A protein surface that mixes acid, amide and hydrocarbon groups poses a double problem: its partner must cover the greasy parts while compensating buried polar groups for the water they lose. Here that surface belonged to a methylated-DNA--[protein]-cysteine S-methyltransferase from Pseudomonadota, and the partner was a 126-residue nanobody. All structures and binding effects were predicted by computation, and none was measured.

The target sequence: MTARRSAHRIEENPAIQAIWDVVAQIPAGTVSTYGDVARAAGLPGRARQAGYALKHTPDGLHLPWHRVVGAGGKIVFPPGSSAFREQARRLRAEGVKVENGRVPRSALRLERLRGD

The starting nanobody: EVQLLESGGGLVQAGDSLRLSCAASGRTSSIKVTGWFRQAPGKEREFVAAIFFLFGNTYYADSVKGRFTISRDNAKNTVYLQMNSLKPEDTAIYYCAAGGSNNIRKLEPESKYDYWGQGTQVTVSS

Numbering runs sequentially along each chain, without an antibody scheme. At the outset, the binder's CDR2 loop set Leu54 against the target's Val22, Ala40 and Leu113, Phe55 against Gln25, Ile26, Pro27 and Leu110, and Asn57 against Gln25. From CDR3, Asn102 and Ile104 met the target's Gln25, while Asn103 and Arg105 met its Asp21. Each variant changed the parent, the best binder so far, and replaced it only if predicted to bind better.

Asn57→Pro, Tyr59→Gly and Ile104→Phe yielded a variant predicted to grip the target far less firmly than the parent. Asn57 and Ile104 had both rested on the target's Gln25, whereas Tyr59 had no steady contact. Proline restricts a backbone and glycine loosens it, so CDR2 may have been distorted, but the variant could not be placed reliably.

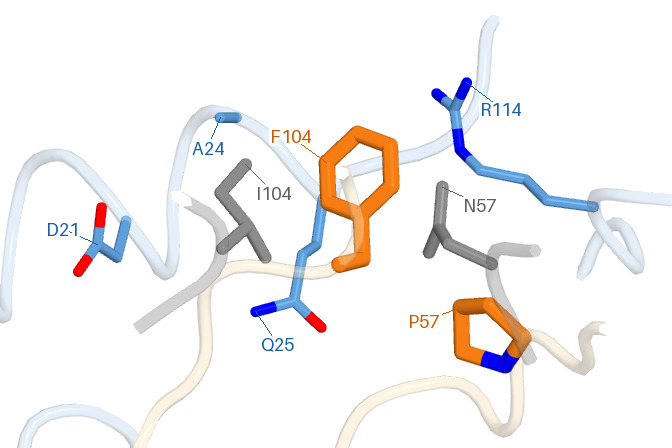
Ile104→Phe and Asn57→Pro near the target's Asp21 and Gln25, with old side chains gray, new ones orange and target residues blue. These views use one predicted model apiece and draw its polar contacts as dashes; the text counts only contacts that most of the models share.

With Phe55→Val, Asn57→Leu and Arg105→Phe swapped in, the nanobody ended up a much weaker predicted binder, of uncertain pose. The changes removed a broad ring, an amide and the charge that had formed a salt bridge with the target's Asp21. Any of these could have mattered.

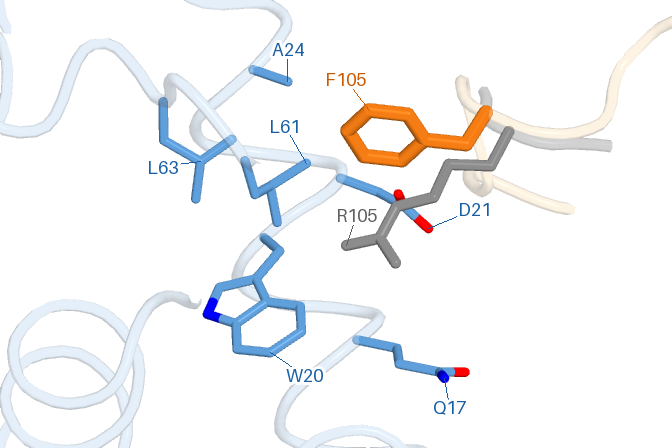
Arg105→Phe, laid onto the earlier pose, near the target's Trp20 and Asp21.

Applied to the parent, Phe55→Asp and Arg105→Met strongly disfavored modelled binding. No dependable pose emerged. Aspartate would be costly to bury beside the target's Pro27 and Leu110, and methionine could not replace arginine's ionic bond.

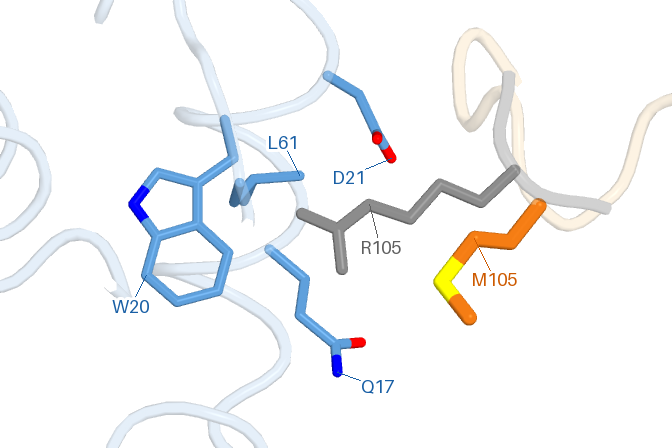
Arg105→Met, laid onto the earlier pose, near the target's Trp20 and Asp21.

Given Leu54→Phe and Arg105→Phe, predicted binding dropped steeply, leaving the arrangement unresolved. A ring may have crowded leucine's place by the target's Ala40 and Leu113, although the simultaneous loss of arginine confounded that reading.

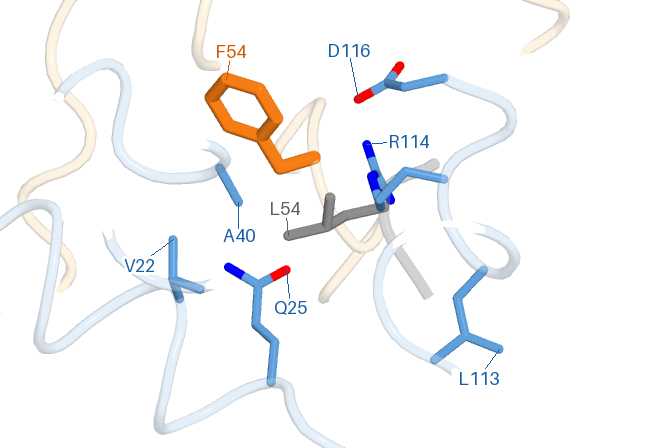
Leu54→Phe near the target's Val22, Ala40 and Leu113.

Asn103→Tyr alone produced a variant expected to hold the target less firmly. The small CDR3 amide had lain against the target's Asp21. A bulky phenol perhaps fitted poorly there, though no trustworthy pose showed how.

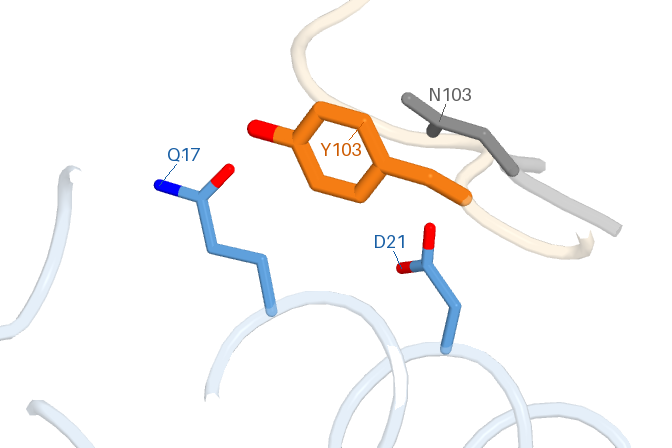
Asn103→Tyr near the target's Gln17 and Asp21.

Introducing Tyr59→Met, Asn102→Asp and Ile104→Arg left a far weaker binder in the prediction. Two new charges arrived where Asn102 had made a backbone hydrogen bond to the target's Gln25 and Ile104 had leaned on it. Stripping water from those charges may have been costly, but their placement was uncertain.

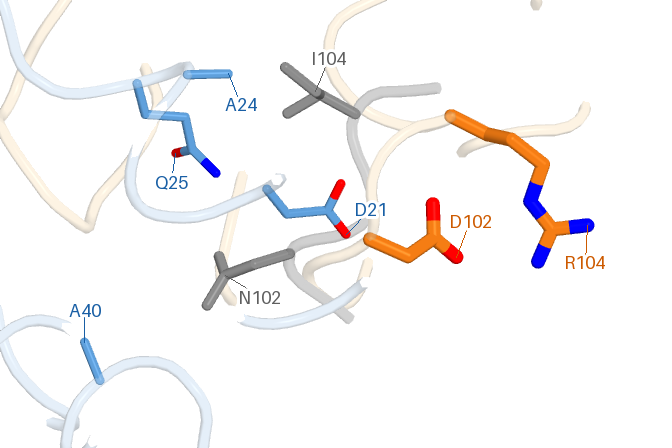
Ile104→Arg and Asn102→Asp near the target's Asp21, Gln25 and Ala40.

Together, Phe52→His, Phe55→Tyr and Ile104→Leu worked heavily against computed binding. Phe52 had only grazed the target's Gln25, which Phe55 and Ile104 also contacted. Three fairly conservative changes thus surrounded one glutamine, and without a credible pose their effects could not be separated.

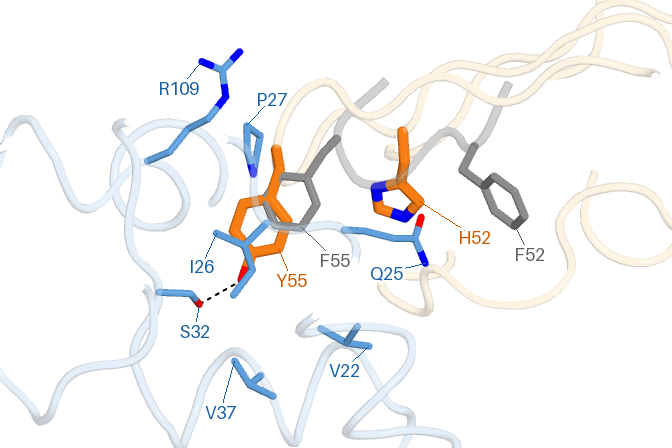
Phe55→Tyr and Phe52→His near the target's Gln25, Pro27 and Ser32.

Predicted binding fell with Asn57→Gln, and the pose became doubtful. The amide was retained but extended by one methylene, suggesting that reach mattered where this CDR2 residue met the target's Gln25.

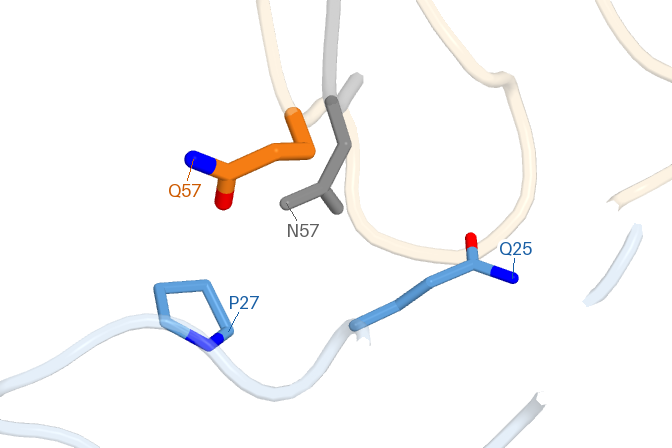
Asn57→Gln near the target's Gln25 and Pro27.

Phe55→Tyr and Pro109→Leu gave a variant predicted to grip more firmly, and it became the parent. Tyrosine kept the ring's contacts with the target's Gln25, Ile26, Pro27 and Leu110, while the binder's Ile104 gained a backbone hydrogen bond to Asp21. CDR3 position 109 made no steady contact before or after, but could have altered the loop. Neither change could claim the credit alone, though tyrosine was evidently acceptable in this company.

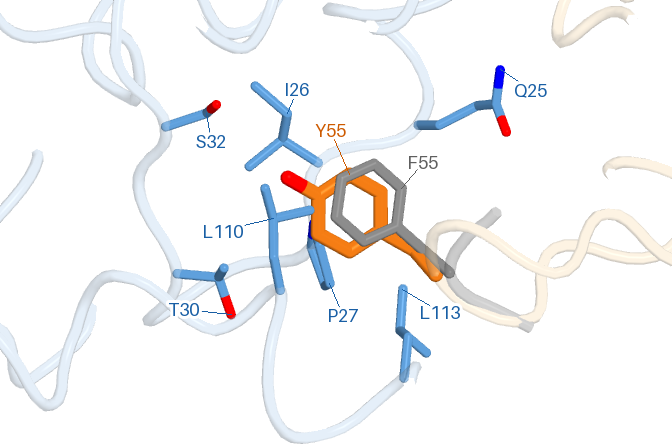
Phe55→Tyr near the target's Gln25, Ile26, Pro27 and Leu110.

Swapping in Asn102→Ser and Asn103→His made the nanobody a much weaker predicted binder, with no settled pose. In the new parent, Asn102 hydrogen-bonded to the target's Gln25 and to the backbone of Ala40, while Asn103 only brushed Asp21. Serine may have been too short to span both partners.

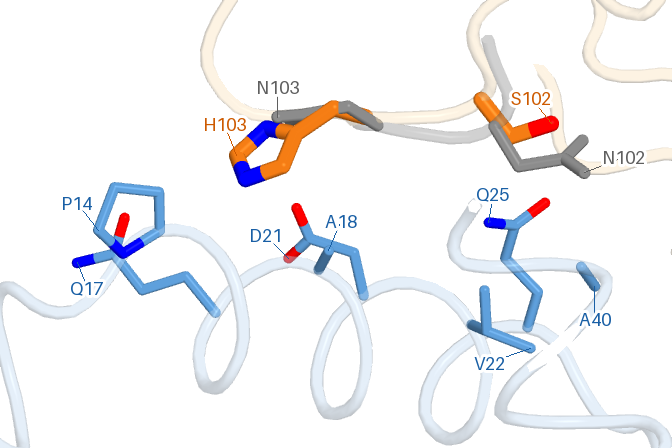
Asn102→Ser and Asn103→His, laid onto the earlier pose, near the target's Asp21, Gln25 and Ala40.

By itself, Asn102→Met disfavored modelled binding. Methionine retains a backbone but has no side-chain amide to offer the target's Ala40. Although the pose was unreliable, the result pointed to a role for asparagine's particular polar group.

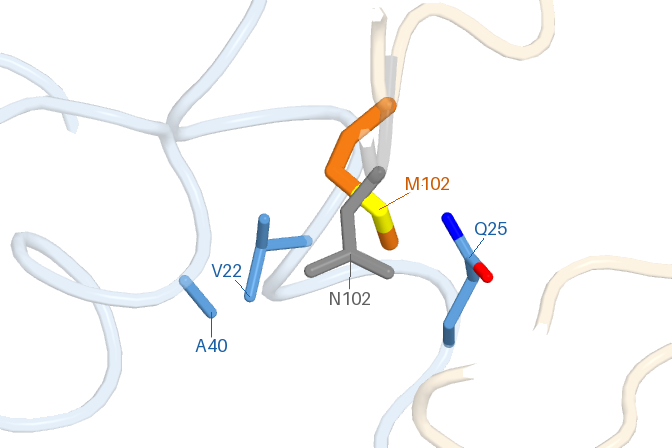
Asn102→Met near the target's Val22, Gln25 and Ala40.

With Phe52→Asp and Tyr55→Val, expected binding declined sharply. Both CDR2 rings beside the target's Gln25 were lost, and valine probably could not cover the surface from Pro27 to Leu110. No convincing pose was available to confirm this.

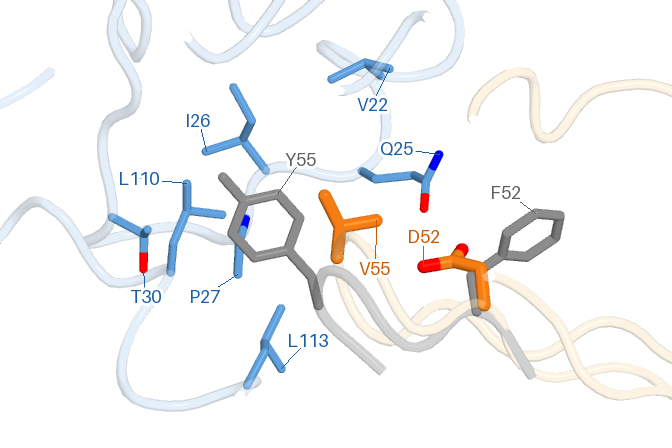
Tyr55→Val and Phe52→Asp, laid onto the earlier pose, near the target's Gln25, Pro27 and Leu110.

Phe53→Tyr, Tyr59→Arg and Asn102→Pro yielded a far looser predicted grip and an ill-defined complex. Phe53 and Tyr59 had made only glancing contact with the target's Leu113 and Gln25, respectively. Proline at 102 was a plausible cause, since it lacks both a side-chain amide and a backbone NH.

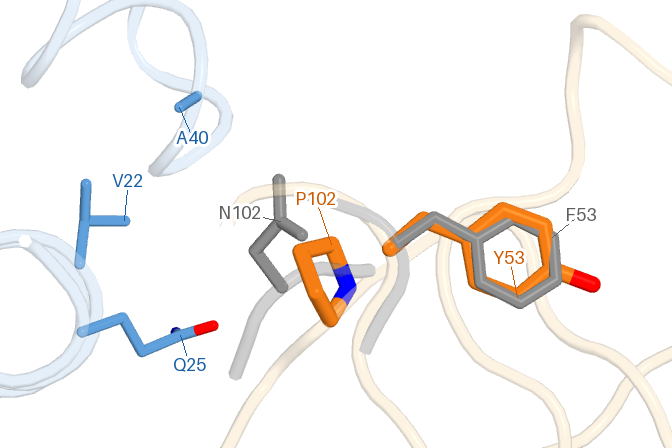
Asn102→Pro and Phe53→Tyr, laid onto the earlier pose, near the target's Val22, Gln25 and Ala40.

With Leu54→Val, the nanobody ended up a much stronger predicted binder and took over as parent. Leucine had pressed on the target's Ala40, Leu110 and Leu113; valine only skimmed these and Gln25. The pose shifted, and the binder's Tyr55 gained contact with Val22, a hydrogen bond to Ser32 and a backbone hydrogen bond to the target's Arg109. Meanwhile, Asn57 stopped packing against Gln25, and Ile104 lost its contacts with Asp21. The smaller side chain apparently let its neighbor seat better, outweighing those losses.

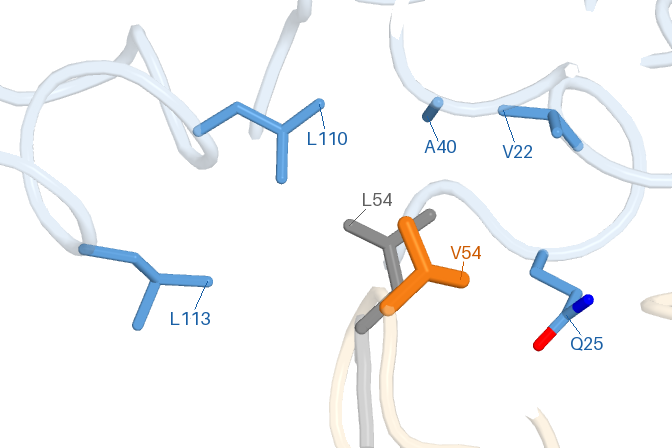
Leu54→Val near the target's Ala40, Leu110 and Leu113.

Applied to this parent, Val33→Ala and Gly100→Glu greatly disfavored predicted binding. Neither position, in CDR1 and CDR3 respectively, steadily touched the target before or after, so contacts offered no explanation. Replacing glycine may have restricted the loop's shape.

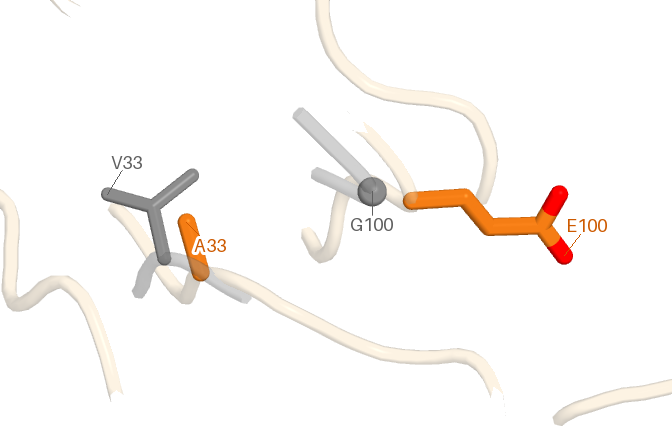
Val33→Ala and Gly100→Glu, with no target residue close enough to be drawn.

Given Val33→Ala, Ile104→Thr and Lys112→Glu, computed binding rose, and all three changes were kept. Threonine, branched like isoleucine but smaller and more polar, still lay against the target's Gln25. The binder's positions 33 and 112 remained without steady contacts, and its Tyr55 lost contact with the target's Val22. The contacts did not explain the gain, but the tolerance of Ala33 here cast suspicion on Glu100 in the preceding variant.

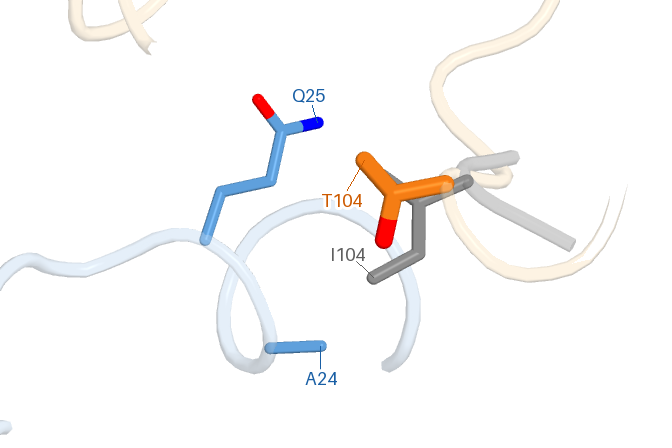
Ile104→Thr near the target's Ala24 and Gln25.

This variant was the best overall, with a confidently modelled interface and far stronger predicted binding than the start. It carried Val33→Ala, Leu54→Val, Phe55→Tyr, Ile104→Thr, Pro109→Leu and Lys112→Glu.

Its sequence: EVQLLESGGGLVQAGDSLRLSCAASGRTSSIKATGWFRQAPGKEREFVAAIFFVYGNTYYADSVKGRFTISRDNAKNTVYLQMNSLKPEDTAIYYCAAGGSNNTRKLELESEYDYWGQGTQVTVSS

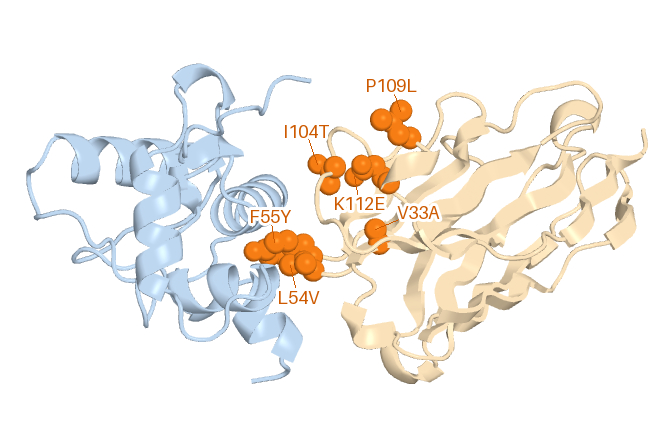
The whole final complex, with the target pale blue, the binder pale orange and side chains differing from the start as orange spheres.

The predictions favored a binder that surrounded the target's Gln25 and laid an aromatic ring over the adjoining surface. The binder's Tyr55 covered Gln25, Ile26, Pro27, Arg109 and Leu110, hydrogen-bonding to Ser32 and Arg109. Beside it, position 54 was best served by compact valine against the target's Ala40. Asparagines suited binder positions 57, 102 and 103: the first hydrogen-bonded to Gln25's backbone, the second hydrogen-bonded to Gln25 and touched Asp21, and the third rested on Asp21. The binder's Phe52 and Thr104 completed the packing around Gln25.

The clearest things to avoid, by prediction, were longer side chains in place of those three asparagines and extra bulk at 54. Variants that put a small residue at 55 or replaced Phe52, Gly100 or Arg105 also fared poorly, but always with other changes. The case for keeping Arg105 was especially tentative, since its original salt bridge was not among the final contacts.